# Substitutions in a minibinder against a tail tubular protein

The target is a tail tubular protein, or possibly one domain of it. Its binding site is mostly helical, with a hydrophobic patch bordered by polar and charged side chains.

Target sequence: MAITNYSELKTSIANFLARDDLTTQIPDFISLAESRMSREMNARSQEKRATATLTGGDAFVSLPTDLRSIRLVKLNTSPKEVLEYYTPAKLDELYASNAQGKPRAYTIIGSEIKFAPEPDSAYTAEIVYMEGVPDLSDSNTTNIILTRHPDAYLYGALAAASVYLMDDQKTTVYEQLFTRAIDEVKREEERSKQAGSALQMKSDYGELT

Starting binder, 69 residues: RSPAEEVEALAEYMERQMAERGIPPREQPLMRLFLARLRANPERVTAQTVRSAIRFFGVDEEEFRRFAQ

Predicted structure:
Amino acid sequence: MAITNYSELKTSIANFLARDDLTTQIPDFISLAESRMSREMNARSQEKRATATLTGGDAFVSLPTDLRSIRLVKLNTSPKEVLEYYTPAKLDELYASNAQGKPRAYTIIGSEIKFAPEPDSAYTAEIVYMEGVPDLSDSNTTNIILTRHPDAYLYGALAAASVYLMDDQKTTVYEQLFTRAIDEVKREEERSKQAGSALQMKSDYGELT
Amino acid sequence: RSPAEEVEALAEYMERQMAERGIPPREQPLMRLFLARLRANPERVTAQTVRSAIRFFGVDEEEFRRFAQ
Repeated sequence: MAITNYSELKTSIANFLARDDLTTQIPDFISLAESRMSREMNARSQEKRATATLTGGDAFVSLPTDLRSIRLVKLNTSPKEVLEYYTPAKLDELYASNAQGKPRAYTIIGSEIKFAPEPDSAYTAEIVYMEGVPDLSDSNTTNIILTRHPDAYLYGALAAASVYLMDDQKTTVYEQLFTRAIDEVKREEERSKQAGSALQMKSDYGELT
Repeated sequence: RSPAEEVEALAEYMERQMAERGIPPREQPLMRLFLARLRANPERVTAQTVRSAIRFFGVDEEEFRRFAQ
């Protein structure tokens, strides 16, 4: 059985259920499995980089929607300069004048990053962050968990379906298989974290785990 | 407490957790859907059914049991 994308996953779930009356619920079962995996896994499985364009007179830029935590923020100048994190209250205290200038610091407010001083011209910032694994959908048909651990997706969705059907026997079986698959994902994540930790650089904000 | 009564207690506990932002917003509609199905079928609910729901939804069982006393 080959499970390499969202469509094949849905087909495999349907085959294991041996029913054709749950087709519209299969995406819900997958989403529940993703929610369970998100709760069970600390989201440091993937370091990612995004660029942000800062506009003169606008202190705010939207964060990537997949961001779980920031490792560091750099201003793409020559040389590149790492920005300092402060809490929103501290940033407002330190930069109370609202004078524009070259950004030196940042904070996070909701789903946005606020730079200070407010940019006096265009700048490019680089955000290095930890991504939460994006959920599957018809428009996002693969991710690293599905690629490396298709059994986590399969058994998680089957466990959800078994709860929905109130089938205690199947729920017990698929929950055990799902837990085992989750544990393997966590072990793989831990191995990746250890392999990367010797290369990390310490900073005032970006002090790493 | 009967399994059906435990489903009612679980539903009340989870609604409280949702109101206090203890459960991520994206999960809340799906959790309500599953709880509603369990509540609509009390004759099919067993102690194992309740344990499975608690585990699958990531409910802190010790805290839930204290709430449900």

The binder meets this site with helix 2, helix 3 and the loop between them. Each trial makes one substitution in the template, the best design so far. All structures and binding effects described here are computed predictions rather than measurements.

## Trial 1: Leu30Ala

If Leu30Ala is made in helix 2, the binder is predicted to bind the target far better. Leucine lies against target Asp28, Ser31 and Leu32, whereas alanine keeps only Leu32. Elsewhere, binder Gln48 gains a hydrogen bond and binder Arg26 loses one. A plausible inference is that leucine's greasy side chain sits poorly beside the polar aspartate and serine. Ala30 enters the template.

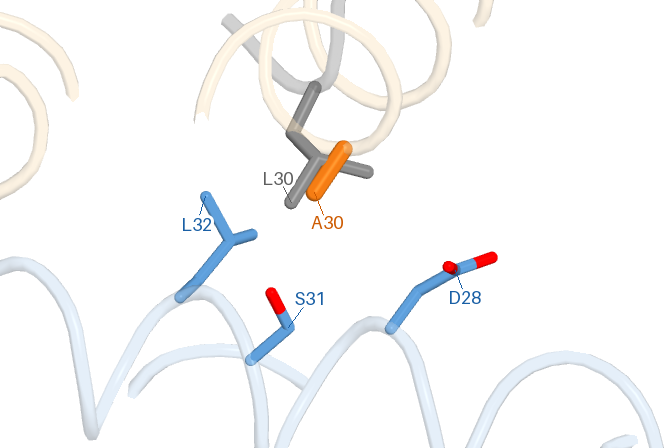
Leu30Ala beside target Asp28, Ser31 and Leu32, with the old side chain gray, the new one orange and target residues blue. Each close-up shows one of several predicted models, with close polar atoms joined by dashes; the text counts only contacts that most of the models share.

## Trial 2: Phe56Tyr

The binder with Phe56Tyr, in helix 3, is expected to bind less avidly than the template. Phenylalanine nestles among target Leu32, Arg36, Ala159, Ala160, Val163 and Phe178. Tyrosine adds a hydrogen bond to the backbone of target Gly156 but loses Val163. That bond may not repay the cost of burying a hydroxyl in largely nonpolar surroundings. Phe56 stays.

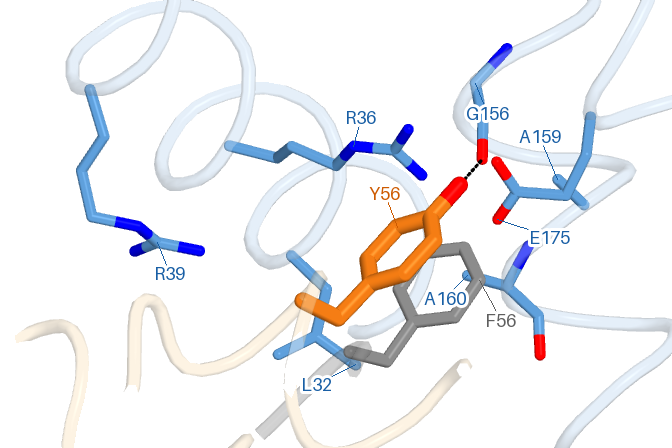
Phe56Tyr among target residues including Leu32, Gly156, Ala159 and Ala160.

## Trial 3: Arg37Leu

Under Arg37Leu, in helix 2, predicted affinity falls sharply. Arginine rests against target Tyr164 and hydrogen bonds to its backbone, something a leucine side chain cannot do. Losing that bond is a likely cause, but the variant cannot be placed reliably on the target, so its contacts are unknown. The template keeps Arg37.

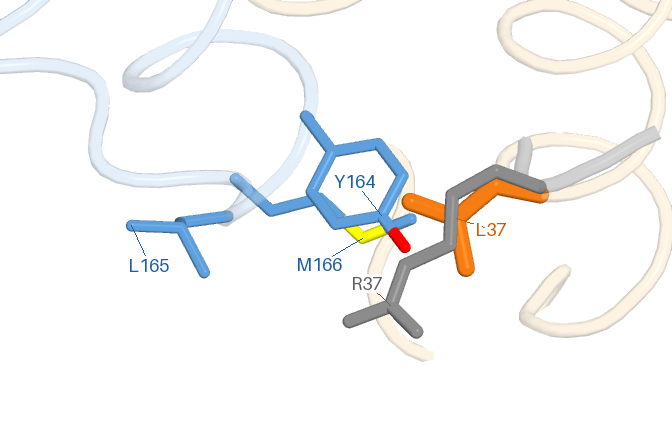
Arg37Leu with target Tyr164, Leu165 and Met166.

## Trial 4: Thr46Lys

If Thr46Lys is made in the loop, modelled binding becomes far worse. Threonine sits against target Asp168 and hydrogen bonds to it, while lysine only grazes it. Binder Gln48 also loses its bond to the same aspartate's backbone. An opposite charge on a long, flexible chain seems a poor replacement for a short, well-placed hydroxyl. Thr46 is retained.

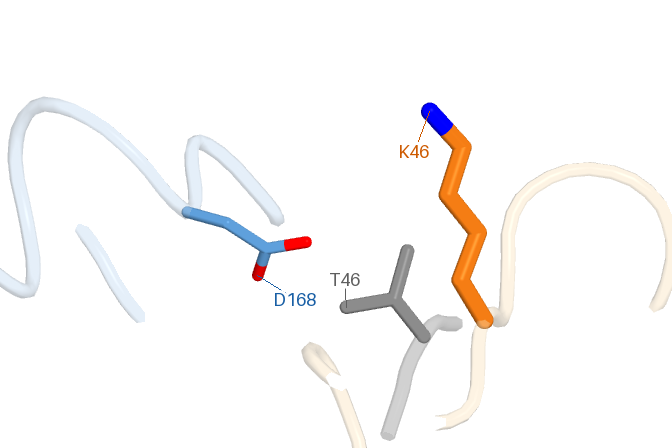
Thr46Lys beside target Asp168.

## Trial 5: Leu38Asp

The binder with Leu38Asp, in helix 2, is predicted to bind far less avidly than the template. Leucine makes a hydrophobic contact with target Met166. The aspartate variant yields no trustworthy bound structure, so the explanation is tentative: a carboxylate is costly to strip of water and gains little from a methionine. Leu38 remains.

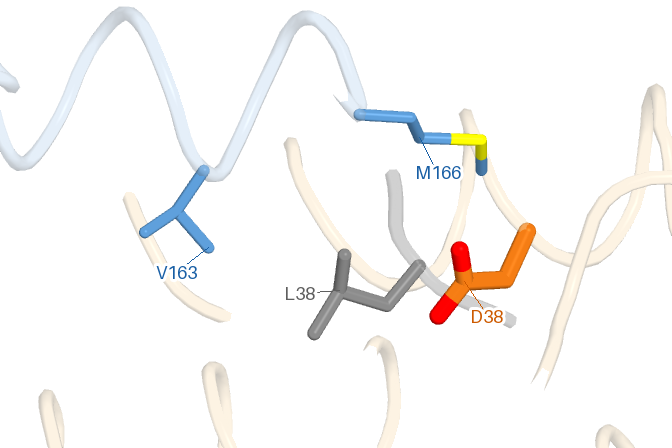
Leu38Asp with target Val163 and Met166.

## Trial 6: Gln48Ile

Under Gln48Ile, in helix 3, computed affinity rises greatly. Glutamine hydrogen bonds to target Thr172 and the backbone of target Asp168. Isoleucine gives up those bonds and fits against target Asp168 and Thr171. Nearby, binder Ser52 exchanges contact with target Val163 for a hydrogen bond to target Glu175.

Exposed hydrogen bonds compete with water and often contribute little, so a stiffer, beta-branched side chain may serve better here than flexible glutamine. Ile48 joins the template.

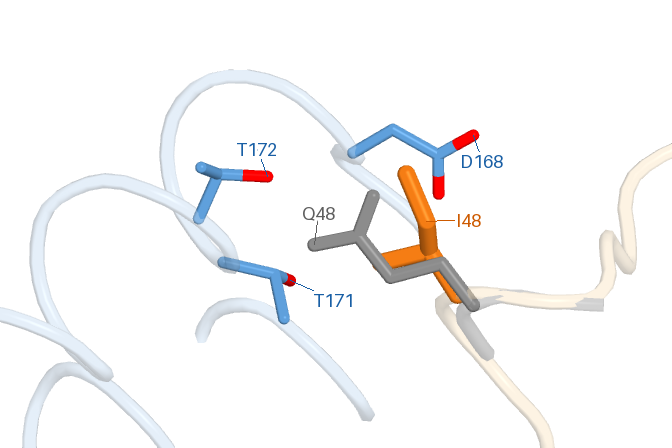
Gln48Ile near target Asp168, Thr171 and Thr172, with the old binder superimposed on the new pose.

## Trial 7: Phe34Met

If Phe34Met is made in helix 2, the binder is expected to bind better. Both side chains contact target Leu32, Ala160, Val163 and Tyr164, and only phenylalanine reaches target Phe29. The contacts alone therefore do not explain the gain, although flexible methionine may settle into this hydrophobic patch more easily than a rigid ring. Met34 is carried forward.

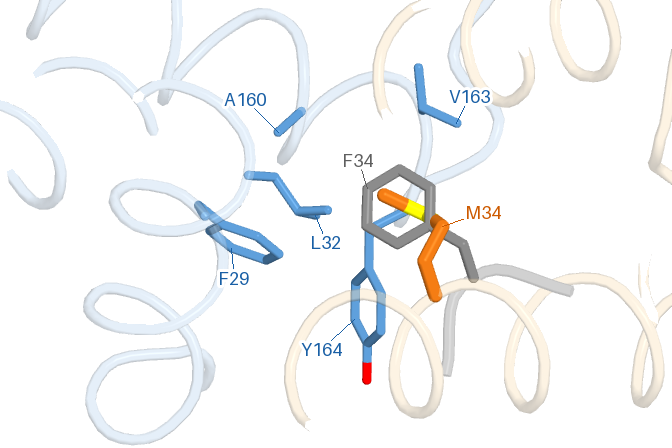
Phe34Met among target Phe29, Leu32, Ala160, Val163 and Tyr164.

## Trial 8: Arg55Asp

The binder with Arg55Asp, in helix 3, is predicted to bind about as avidly as the template. Arginine forms a salt bridge with target Glu175 but lies near the positive target Arg36. Aspartate reverses the arrangement, pairing with Arg36 and approaching the negative Glu175. A backbone hydrogen bond to target Arg39 persists. Attraction and repulsion apparently balance similarly for either charge. Arg55 stays.

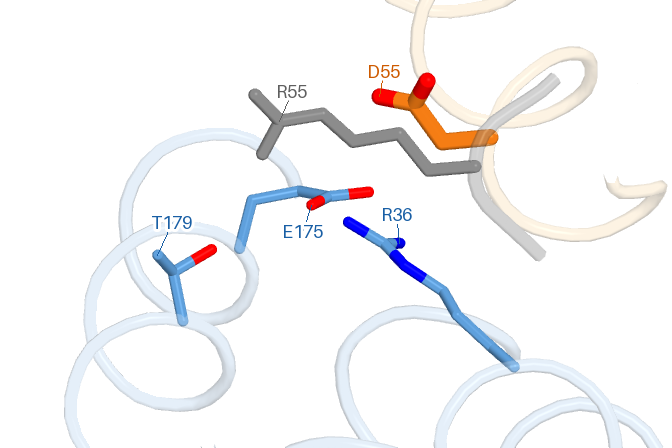
Arg55Asp with target Arg36, Glu175 and Thr179.

## Trial 9: Leu33Asn

Under Leu33Asn, in helix 2, modelled affinity hardly moves. Leucine touches target Gln25, Asp28 and Tyr164. Asparagine instead hydrogen bonds to Asp28, and binder Met34 loses contact with target Ala160. The polar bond may roughly offset the lost packing. The template keeps Leu33.

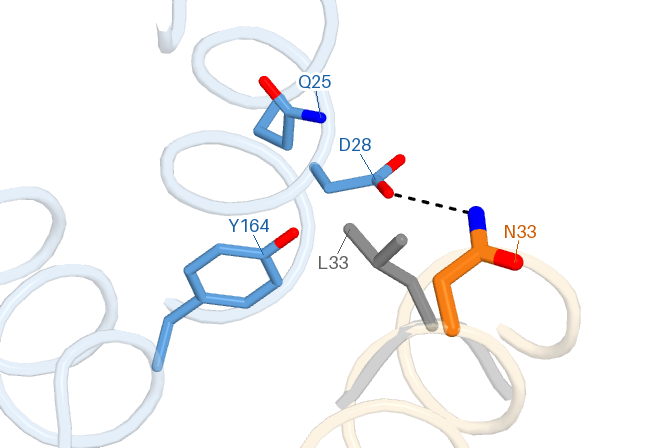
Leu33Asn beside target Gln25, Asp28 and Tyr164.

## Trial 10: Ile48Thr

If Ile48Thr is made in helix 3, the binder is predicted to bind about equally well. Threonine preserves the contacts with target Asp168 and Thr171. Both residues are beta-branched, unlike the original glutamine, which suggests that shape matters more here than hydrophobicity. Ile48 remains.

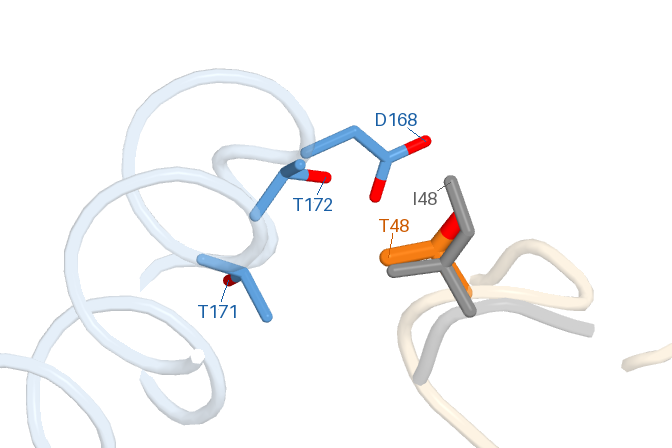
Ile48Thr near target Asp168, Thr171 and Thr172.

## Trial 11: Glu20Gln

The binder with Glu20Gln, in helix 1, is expected to bind about as avidly as the template. Neither residue makes lasting contact with the target, which probably explains why removing the charge matters little. A new contact between binder Pro25 and target Gly110 brings no evident benefit. Glu20 is retained.

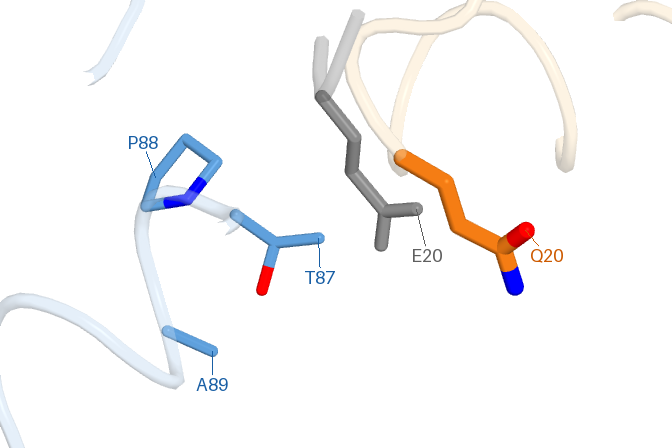
Glu20Gln with target Thr87, Pro88 and Ala89.

## Trial 12: Met31Leu

Under Met31Leu, in helix 2, computed affinity is essentially unchanged. Methionine only brushes target Leu32 and Arg39, and leucine brushes Leu32 alone. Such a marginal position seems to accept either hydrophobic side chain. The template keeps Met31.

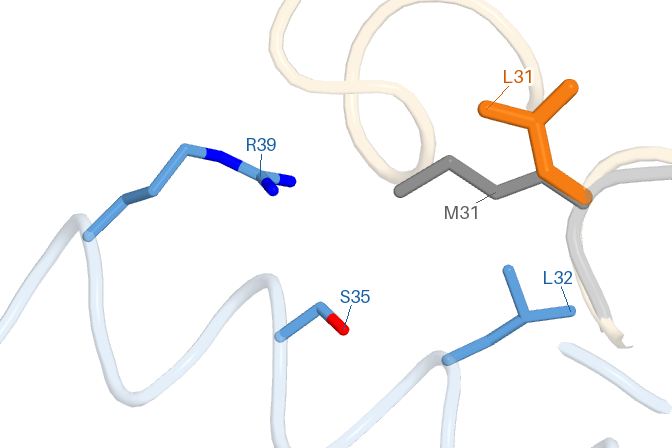
Met31Leu near target Leu32, Ser35 and Arg39.

## Trial 13: Ser52Val

If Ser52Val is made in helix 3, predicted binding stays about the same. Valine forfeits serine's hydrogen bond to target Glu175 but still touches that residue and also reaches target Val163 and Thr171. Binder Arg55 gains a salt bridge to target Glu40. These additions may simply compensate for the missing bond. Ser52 stays.

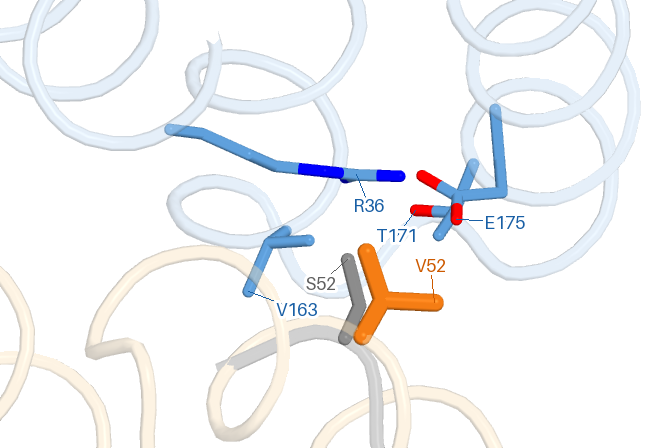
Ser52Val among target Arg36, Val163, Thr171 and Glu175.

## Trial 14: Arg44Lys

The binder with Arg44Lys, in the loop, is modelled as binding about as avidly as the template. Lysine keeps arginine's contact with target Met166 but not its hydrogen bond to the backbone of target Leu165. Binder Val45 loses contact with Met166, while binder Thr49 gains a hydrogen bond to target Asp168, which may make up the difference. Arg44 remains.

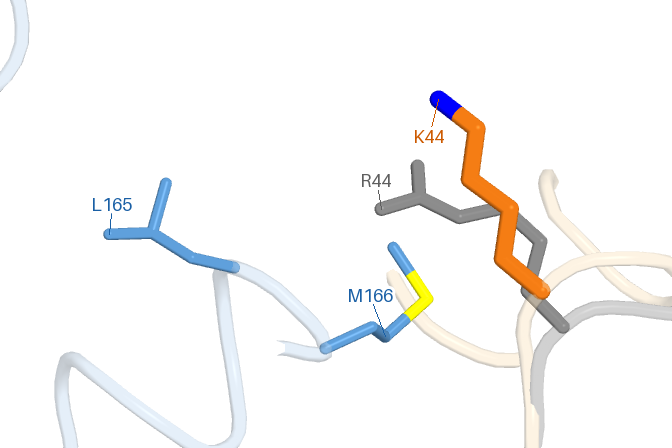
Arg44Lys beside target Leu165 and Met166.

## Trial 15: Ala30His

Under Ala30His, in helix 2, predicted affinity holds roughly level. In this template, alanine touches target Asp28 and Leu32. Histidine keeps those contacts and hydrogen bonds to target Asp28 and Ser31. Size alone is thus unlikely to be leucine's drawback here, since a large residue seems acceptable if it satisfies its polar neighbours. Ala30 is retained.

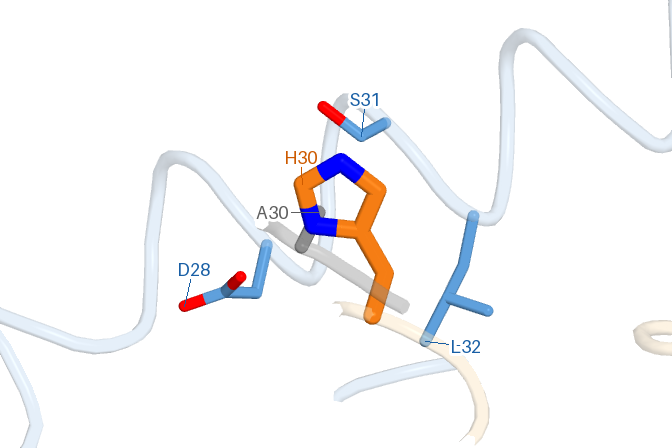
Ala30His beside target Asp28, Ser31 and Leu32.

## Trial 16: Ala19Gln

If Ala19Gln is made in helix 1, the binder is expected to bind about equally well. Neither side chain engages the target consistently, so the added amide presumably faces solvent. The template keeps Ala19.

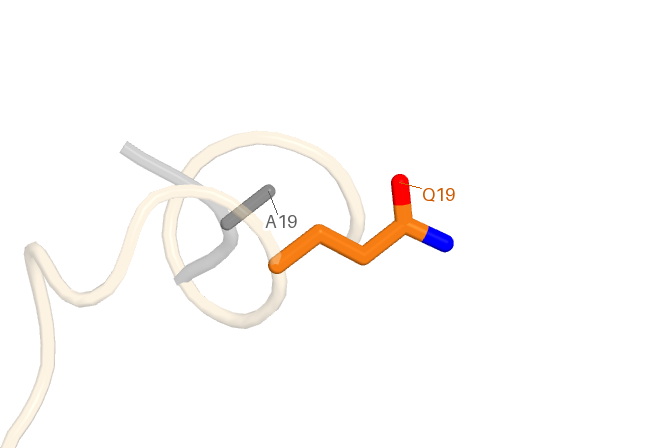
Ala19Gln, with no target residue close enough to be drawn.

## The resulting design

The best design combines Leu30Ala, Phe34Met and Gln48Ile. It is predicted to bind far better than the starting binder, and its interface is modelled with confidence.

Final binder: RSPAEEVEALAEYMERQMAERGIPPREQPAMRLMLARLRANPERVTAITVRSAIRFFGVDEEEFRRFAQ

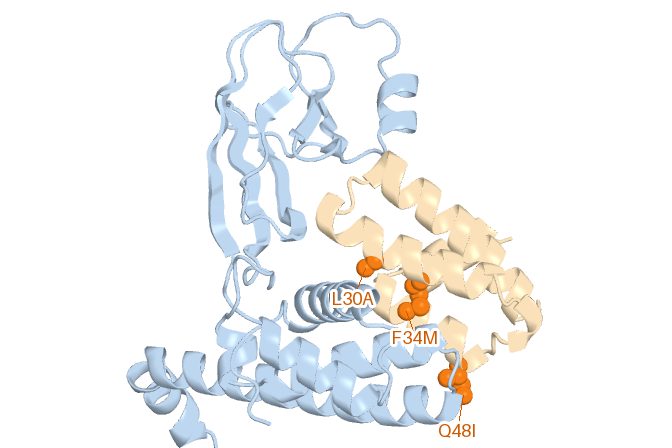
The whole final complex, with the target pale blue, the binder pale orange and the side chains that differ from the start as orange spheres.

## What this target wants from a binder

The predictions favor nonpolar side chains over the hydrophobic patch around target Leu32, Ala160 and Val163. Methionine is preferred to phenylalanine at binder position 34, and phenylalanine to tyrosine at 56. Alongside them, binder Leu38 covers target Met166, binder Arg37 hydrogen bonds to the backbone of target Tyr164, and binder Thr46 bonds to target Asp168. Each of these last three is tested with only one alternative, but each replacement brings a large predicted loss.

At the polar border, the predictions favor either small alanine or hydrogen-bonding histidine at binder position 30, and beta-branched isoleucine or threonine at 48. Binder positions 33, 44, 52 and 55 tolerate exchanging one interaction for another, while 19, 20 and 31 have little contact to lose.

The choices to avoid, by these predictions, are leucine at binder position 30 or 37, aspartate at 38, lysine at 46, glutamine at 48 and an added hydroxyl at 56. A side chain's fit to its surroundings appears to count for more than how many contacts it makes.